# Shaping a minibinder against a PIN domain-containing protein

The surface this binder covers is mostly helical, with aromatic and aliphatic side chains lying among charged ones and loops at the edges. It belongs to a PIN domain-containing protein, and the binder is a helical minibinder of 63 residues. Every structure and binding outcome here is computed, and none is measured.

Target sequence: MSDELILIDSNLLTYVFDEGEPEKRKICNELVADCWKRKRDIAVSVQNLSEFYVVVTKKISNPIPTKVAKDFIEHIIDFKGWHVLNYNAQTIKSAIGISTKHGIHYWDALLAANMKENNVFSIYTENEKDFKKIPWLKTINPWFL

Starting binder sequence: MSPESLEKAADLFLLMIEAYLSGDEELFEEAEELLDEYGGDEELSEAVRSFRKMFEDMKEDKQ

The two are predicted to dock like this:
Amino acid sequence: MSDELILIDSNLLTYVFDEGEPEKRKICNELVADCWKRKRDIAVSVQNLSEFYVVVTKKISNPIPTKVAKDFIEHIIDFKGWHVLNYNAQTIKSAIGISTKHGIHYWDALLAANMKENNVFSIYTENEKDFKKIPWLKTINPWFL
Amino acid sequence: MSPESLEKAADLFLLMIEAYLSGDEELFEEAEELLDEYGGDEELSEAVRSFRKMFEDMKEDKQ
């Protein structure tokens, strides 16, 4: 099992269920599987899970039932192969600092702050432009793997 | 969890997602067979309980 955690951004997780984006869905499904097959643990934040729920039940082309989304989220929370990252009030202070220092959107800064507090320094994301501004963060865009 | 068990869990997850989105009865049957097989595995039993619930809700949605 890999000693290094990598976080999967909310958008990549939502593509798993997105019938409207079949090429991205295939990449993201294999990304999740390849992380396990290379013995790398997968991290997601509580922010990622919240965003995932709203997107897959409301916003994607063919929304899934809330029951299926709930089952998937409970799997992530309960299964040892997933590492769920929590944040608190201090994380918000850090996020504001990151956002202003690097000129990135607050929600991306909050995710980065959450990752740093948990010693997670790698992220799979299609939003590489903002995350690359953070010098201590390794940003991997899966469309170019 | 062992690398072999993680790979089995990943493969079952992918199969369940594909069965769900395609609506393919044959893939649902294959996923159910793996759920049954893996349900007897000590390392996989927790994952299988989680996957079984999700699998049944997915089947219900596609009926």

The binder's first helix runs across target Phe17, Ala33, Trp36 and Lys37, while its third follows target Lys67, Asp71, Phe72 and His75. Each trial mutates the reference, meaning the best binder so far, and is compared with it.

## Trial 1: E7Q and K53Y

Do E7Q and K53Y reduce how well the binder holds the target?

Prediction: Yes, the hold is greatly reduced.

In the reference, binder Glu7 rests against target Lys37, and binder Lys53 forms a salt bridge with target Asp71. Both mutations remove a charge that faces an opposite one, which may be the cost. The variant has no dependable modelled pose in which to check this.

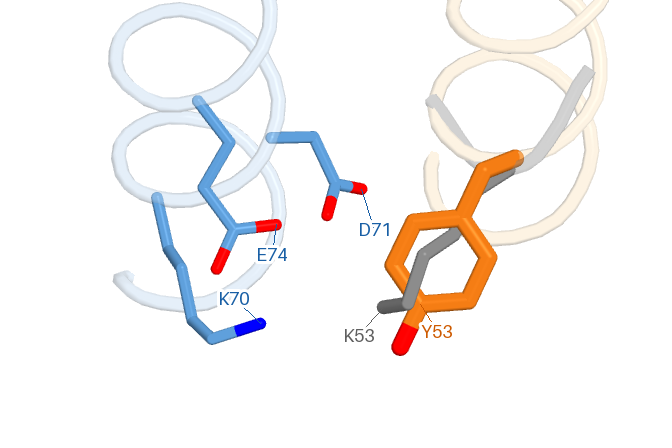
K53Y beside target Lys70, Asp71 and Glu74, with the old side chain gray, the new one orange and target residues blue. The close-ups each come from a single predicted structure, whose polar contacts are dashed; a bond that most other predictions lack is treated as absent in the text.

## Trial 2: L6V and E60Y

Relative to the reference, would L6V and E60Y be expected to raise or lower binding?

Prediction: Lower it, most likely.

Binder Leu6 only grazes target Trp36, whereas Val6 lies against Trp36 and Lys37. However, Tyr60 finds no lasting partner to replace Glu60's salt bridge with target Lys67. Binder Ala9 and Ser50 also lose their packing on target Phe79 and His75, respectively. The losses apparently outweigh the gain.

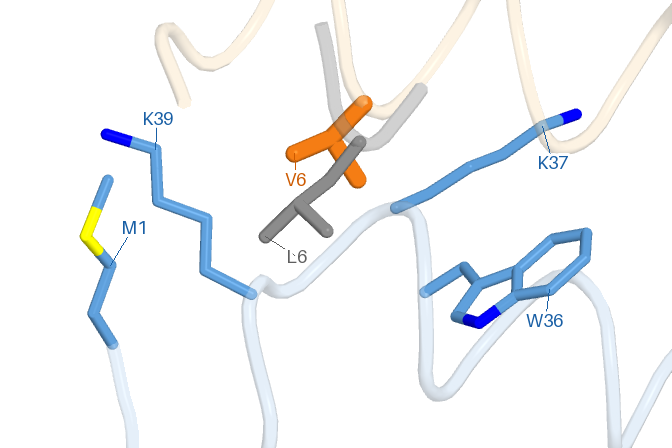
L6V with target Met1, Trp36, Lys37 and Lys39.

## Trial 3: D57E and E60L

Would D57E and E60L tighten or loosen the grip on the target?

Prediction: Loosen it, by a wide margin.

Binder Asp57 and Glu60, on the third helix, both pair with target Lys67, though Asp57 also sits near the like-charged target Asp71. Leucine cannot form a salt bridge, and a longer acid at 57 might worsen the repulsion. No reliable pose emerges to test either idea.

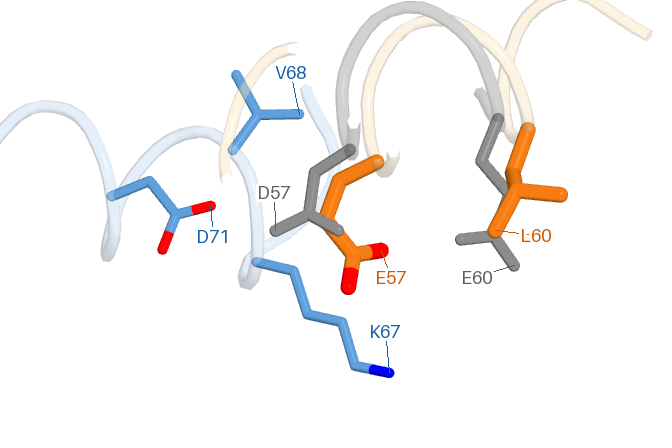
D57E and E60L with target Lys67, Val68 and Asp71.

## Trial 4: A10H, L21K and M54F

Is the combination of A10H, L21K and M54F an upgrade over the reference for binding?

Prediction: No, it is a large downgrade.

Binder Ala10 fits against target Ala33 and Trp36, Leu21 against target Glu19 and Arg25, and Met54 against target Asp71 and Phe72. Rigid rings at 10 and 54 could crowd the interface, and lysine brings a positive charge near Arg25. With the pose uncertain, no one mutation can be blamed.

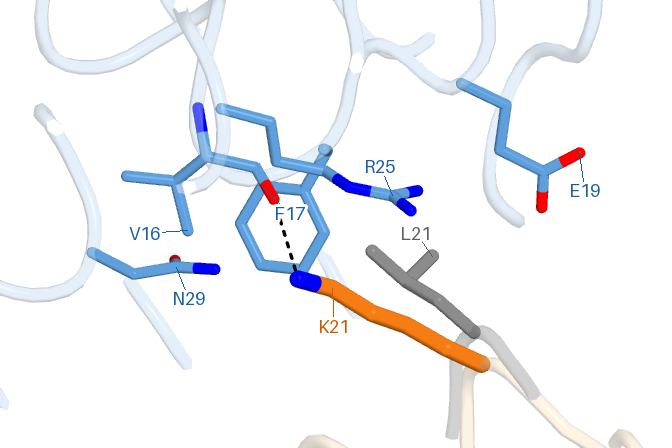
L21K with target Val16, Phe17, Glu19, Arg25 and Asn29.

## Trial 5: I17F, L21I and D57N

Do I17F, L21I and D57N weaken the binder's hold?

Prediction: Yes, it becomes much weaker.

Binder Ile17 nestles against target Val16 and Phe17, where an aromatic ring may be too bulky. Isoleucine changes the branching at 21, one turn along, and asparagine removes the charge that pairs binder Asp57 with target Lys67. The variant cannot be placed with confidence, leaving the cause open.

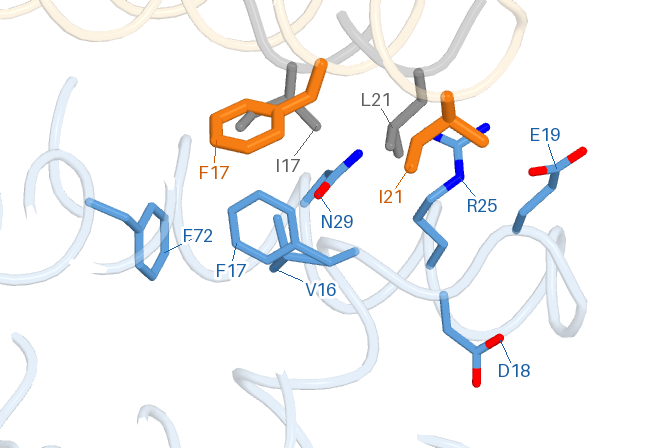
I17F and L21I with target Val16, Phe17, Glu19, Arg25 and Phe72.

## Trial 6: D11E, L21K and K62R

Should D11E, L21K and K62R raise or lower binding relative to the reference?

Prediction: Lower it, and sharply.

Binder Asp11 forms a salt bridge with target Lys37, and Lys62, in the binder's tail, just brushes target Glu19. Their replacements keep the same charges. That makes the lysine replacing hydrophobic Leu21 beside target Arg25 the natural suspect, although no trustworthy pose confirms it.

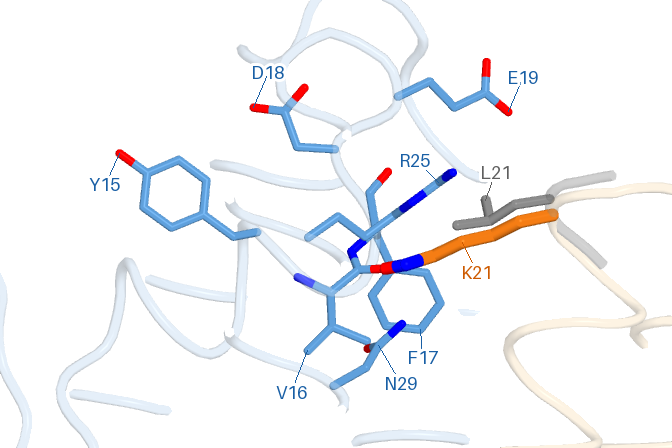
L21K among target Tyr15, Val16, Phe17, Glu19 and Arg25.

## Trial 7: L6I, L14F and K53S

Would L6I, L14F and K53S make the grip tighter or looser?

Prediction: Looser.

Binder Ile6 meets target Trp36 more fully than leucine does, and Phe14 adds target Val32 to Leu14's partners, Asn29 and Ala33. But short, neutral Ser53 hardly reaches target Asp71, so the salt bridge disappears. Binder Ala9 and Ala47 also leave target Phe79. Extra packing along the first helix seems not to repay these losses.

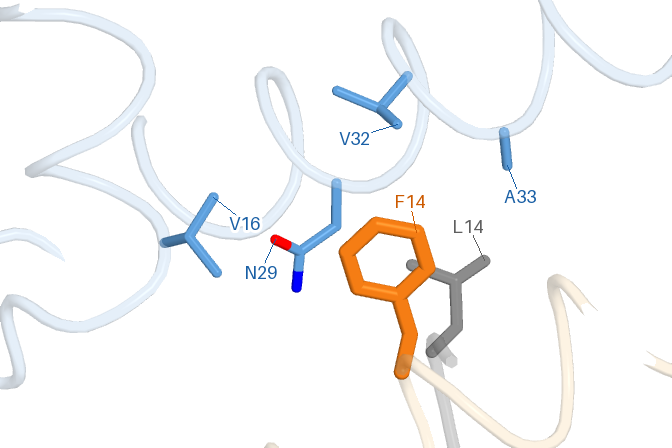
L14F with target Val16, Asn29, Val32 and Ala33.

## Trial 8: P3W and Y20M

Are P3W and Y20M an upgrade for binding?

Prediction: No, they are a steep downgrade.

These positions lie at opposite ends of the binder's first helix. Pro3 touches target Lys39, while Tyr20 spreads over target Phe17, Ile64 and Val68. Methionine may cover that hydrophobic patch poorly, or tryptophan may not fit at 3. The modelled pose is too uncertain to decide.

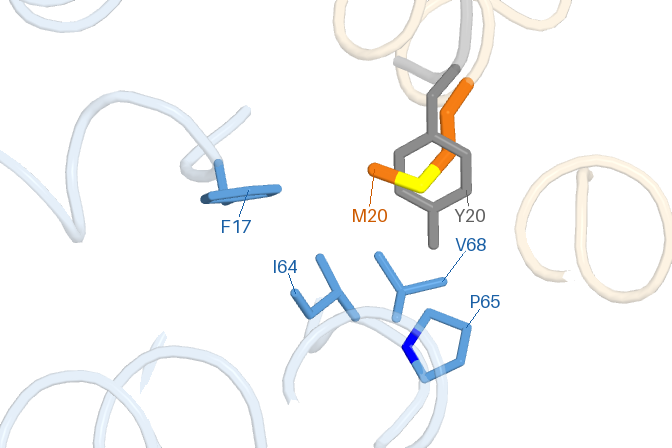
Y20M with target Phe17, Ile64, Pro65 and Val68.

## Trial 9: L6Y, L21V and S50T

Do L6Y, L21V and S50T reduce the hold on the target?

Prediction: No, the hold becomes firmer.

Where binder Leu6 skims target Trp36, Tyr6 reaches Arg38 and Phe79, whose flat groups suit an aromatic ring. Binder Val21 keeps target Glu19 and Arg25 and adds Phe17. Thr50 gives up Ser50's hydrogen bond to target His75, but binder Phe13 now meets that ring. Broader packing plausibly explains the gain. All three mutations carry forward into the new reference.

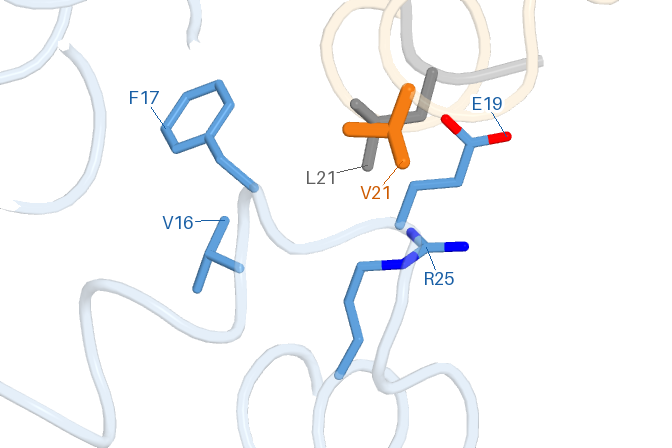
L21V with target Val16, Phe17, Glu19 and Arg25.

## Trial 10: F13M, T50M and D57H

Would F13M, T50M and D57H be expected to raise or lower binding?

Prediction: Raise it, most likely.

Binder Met50 reaches target His75, which Thr50 does not steadily touch. His57 stays against target Lys67 and hydrogen-bonds to Asp71, probably relieving the repulsion that Asp57 brings. The gain comes although binder positions 57 and 60 lose their salt bridges to Lys67, and Met13 keeps target Trp36 while letting go of Phe72 and His75. This variant becomes the reference.

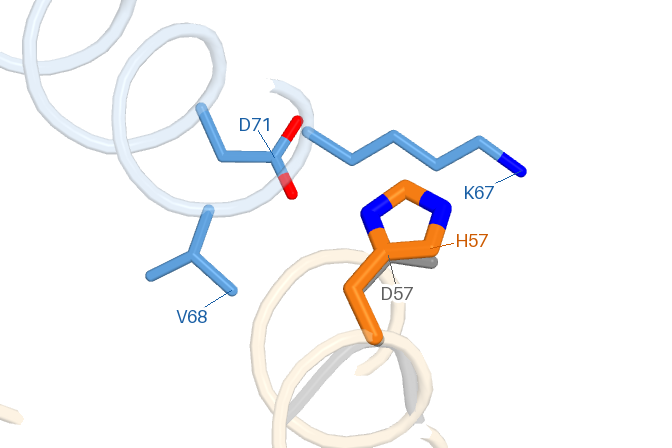
D57H with target Lys67, Val68 and Asp71.

## Trial 11: M50W, M54K and H57E

Would M50W, M54K and H57E tighten or loosen the grip?

Prediction: Loosen it severely.

Binder Met50 and Met54 both lean on target His75, with Met54 also covering Asp71 and Phe72. Tryptophan adds bulk here, and lysine puts a charge against aromatic surface. Glu57 trades histidine's hydrogen bond for an acid near target Asp71. Any of these could hurt, and no convincing pose is found.

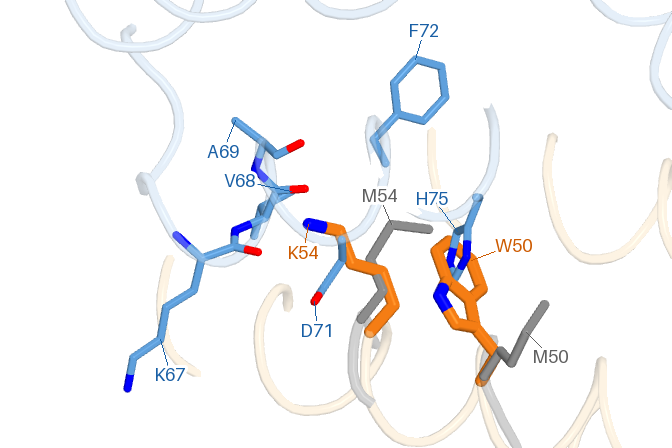
M50W and M54K, with the variant laid onto the earlier design's pose, near target Lys67, Asp71, Phe72 and His75.

## Trial 12: P3Q and V21L

Is the pairing of P3Q and V21L an upgrade over the reference?

Prediction: Yes, it is an upgrade.

Binder Pro3 has no stable contact by now, whereas the amide of Gln3 hydrogen-bonds to the backbone of target Lys37. The restored Leu21 keeps target Phe17 and Arg25 but drops Glu19. Elsewhere, binder Met13 gains target Phe72, Tyr20 gains target Pro65, and Lys53 pairs with target Glu74. These additions seem to outweigh some contacts lost along the first helix. Both mutations are kept.

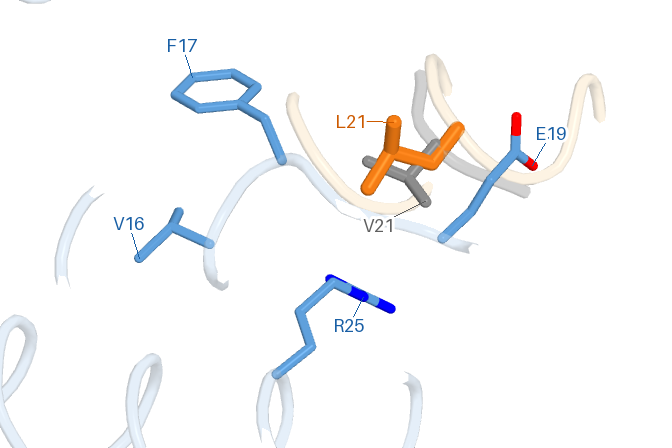
V21L with target Val16, Phe17, Glu19 and Arg25.

## Trial 13: Y6D, M58Q and D61N

Do Y6D, M58Q and D61N weaken the binder's hold?

Prediction: Yes, drastically.

Binder Tyr6 lies across target Lys37, Arg38 and Phe79. Aspartate could complement the positive charges but cannot cover the same surface. At the end of the third helix, binder Met58 touches target Val68, and Asp61 touches Pro65. Losing nonpolar packing at 6 and 58 is a reasonable guess, since the variant has no secure pose.

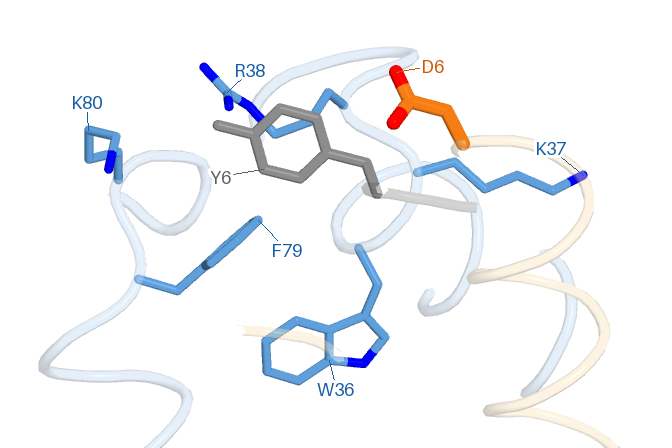
Y6D with target Trp36, Lys37, Arg38, Phe79 and Lys80.

## Trial 14: E7V and L21K

Relative to the reference, should E7V and L21K raise or lower binding?

Prediction: Lower it greatly.

Binder Val7 retains little of Glu7's contact with target Lys37. Lys21 keeps leucine's partners, target Phe17 and Arg25, and adds a salt bridge to Glu19 and a hydrogen bond to the Phe17 backbone. Binder Met13 and Tyr20 meanwhile slip off target Phe72 and Pro65. The contacts do not explain so large a drop, though burying a charge near Arg25 could contribute.

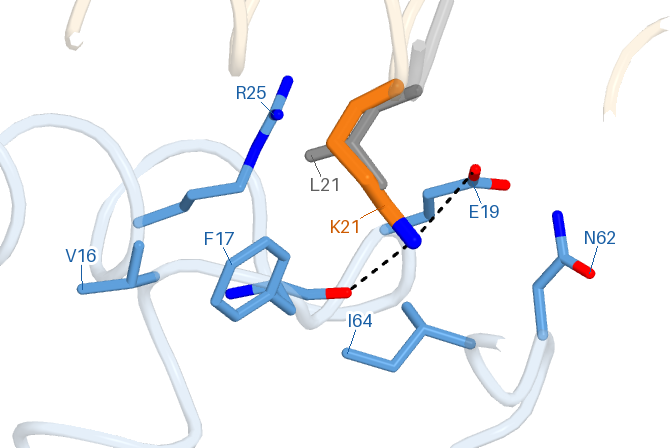
L21K with target Val16, Phe17, Glu19, Arg25 and Ile64.

## Trial 15: M13Y, I17Y and E18Q

Would M13Y, I17Y and E18Q tighten or loosen the grip?

Prediction: Loosen it a great deal.

Binder Tyr13 keeps target Trp36 and Phe72 and hydrogen-bonds to His75, while Tyr17 adds target Val16 to Ile17's partners, Phe17 and Phe72. Gln18 forfeits Glu18's salt bridge with target Arg25. That loss may matter, as may the cost of burying hydroxyl groups, but the contacts alone leave the size of the decline unexplained.

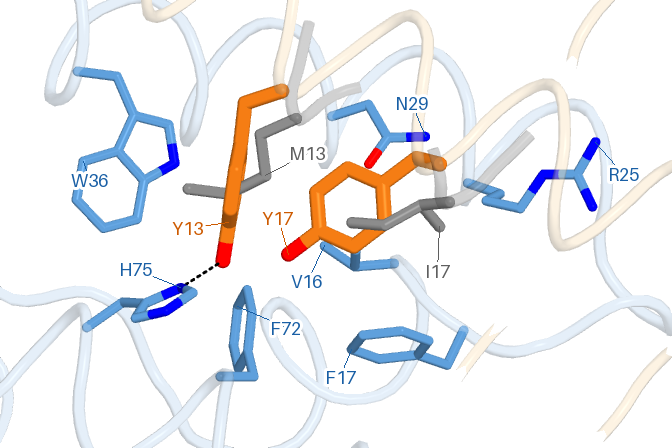
M13Y and I17Y with target Val16, Phe17, Trp36, Phe72 and His75.

## Trial 16: A9R and F51L

Are A9R and F51L an upgrade for binding?

Prediction: Yes, they are.

Binder Ala9 makes no lasting contact in the reference. The much longer Arg9 lies along target Phe79 and hydrogen-bonds to His75. Binder Leu51 touches His75 just as Phe51 does, and neighboring Met50 gains a backbone hydrogen bond to it, along with packing on target Asp78. The pair appears to close the binder around His75, and both mutations carry forward.

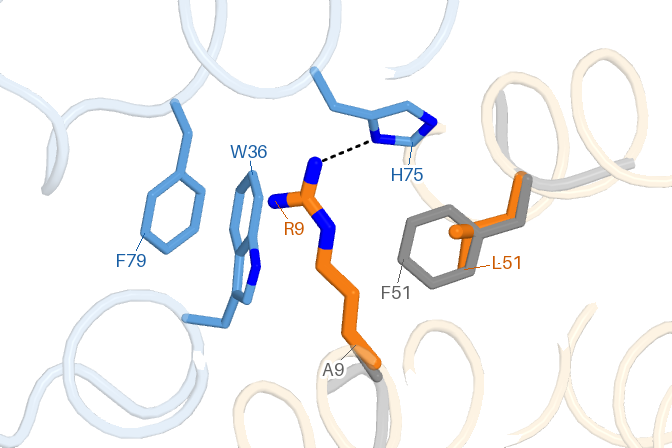
A9R and F51L with target Trp36, His75 and Phe79.

## Trial 17: Y6L, E18K and H57I

Do Y6L, E18K and H57I reduce the hold on the target?

Prediction: Yes, the hold is far weaker.

Leucine removes binder Tyr6's ring from target Lys37, Arg38 and Phe79. Lys18 reverses the charge facing target Arg25, and Ile57 cannot replace histidine's hydrogen bond to target Asp71. Each is a plausible liability, but the variant yields no reliable pose.

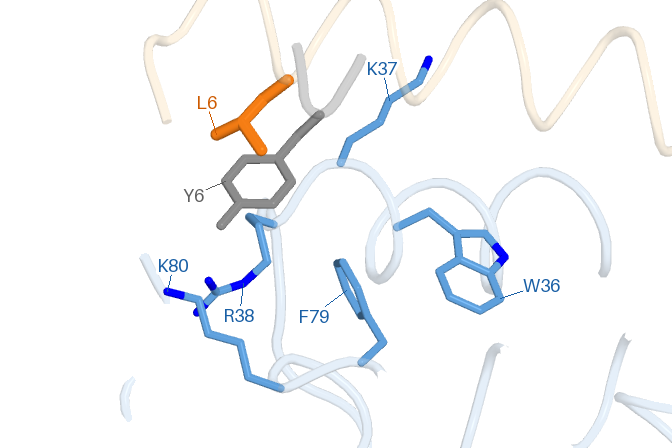
Y6L, with the variant laid onto the earlier design's pose, near target Trp36, Lys37, Arg38, Phe79 and Lys80.

## What this target wants from a binder

The best design comes from trial 16 and differs from the start by P3Q, L6Y, A9R, F13M, S50M, F51L and D57H. Its interface is modelled with confidence, and its predicted binding is far better.

Final binder sequence: MSQESYEKRADLMLLMIEAYLSGDEELFEEAEELLDEYGGDEELSEAVRMLRKMFEHMKEDKQ

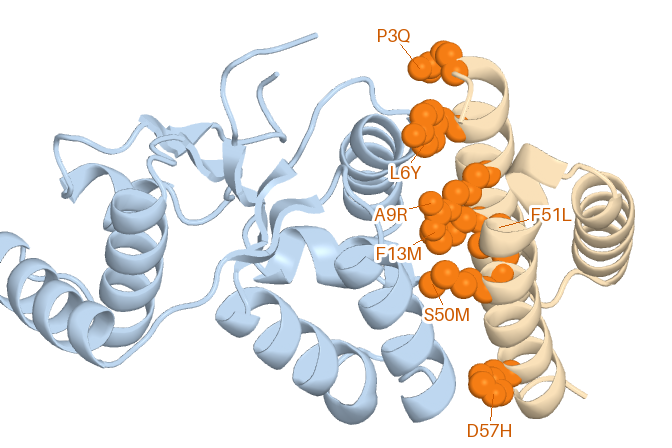
The final complex, with the target pale blue, the binder pale orange and side chains that differ from the start as orange spheres.

Because mutations always arrive in groups, single-position preferences remain inferences. The predictions favor flexible or aliphatic side chains at binder positions 13, 17, 21, 50, 51, 54 and 58, covering target Phe17, Trp36, Val68, Phe72 and His75. Tyrosines sit toward the ends, with binder Tyr6 on target Arg38 and Phe79 and binder Tyr20 on target Ile64 and Pro65.

Around this core, the favored design has acids at 7 and 11 facing target Lys37, and another at 18 facing target Arg25. Binder Lys53 pairs with target Asp71 and Glu74. Binder Gln3, Arg9 and His57 supply hydrogen bonds to the target's Lys37 backbone, His75 and Asp71, respectively.

The predictions disfavor variants that put lysine at binder position 21 or 54, add rings at 10, 17 or 54, or remove the charge at 7, 18 or 53. They also caution against trusting a new contact on its own, since several variants gain one and still fall in predicted binding.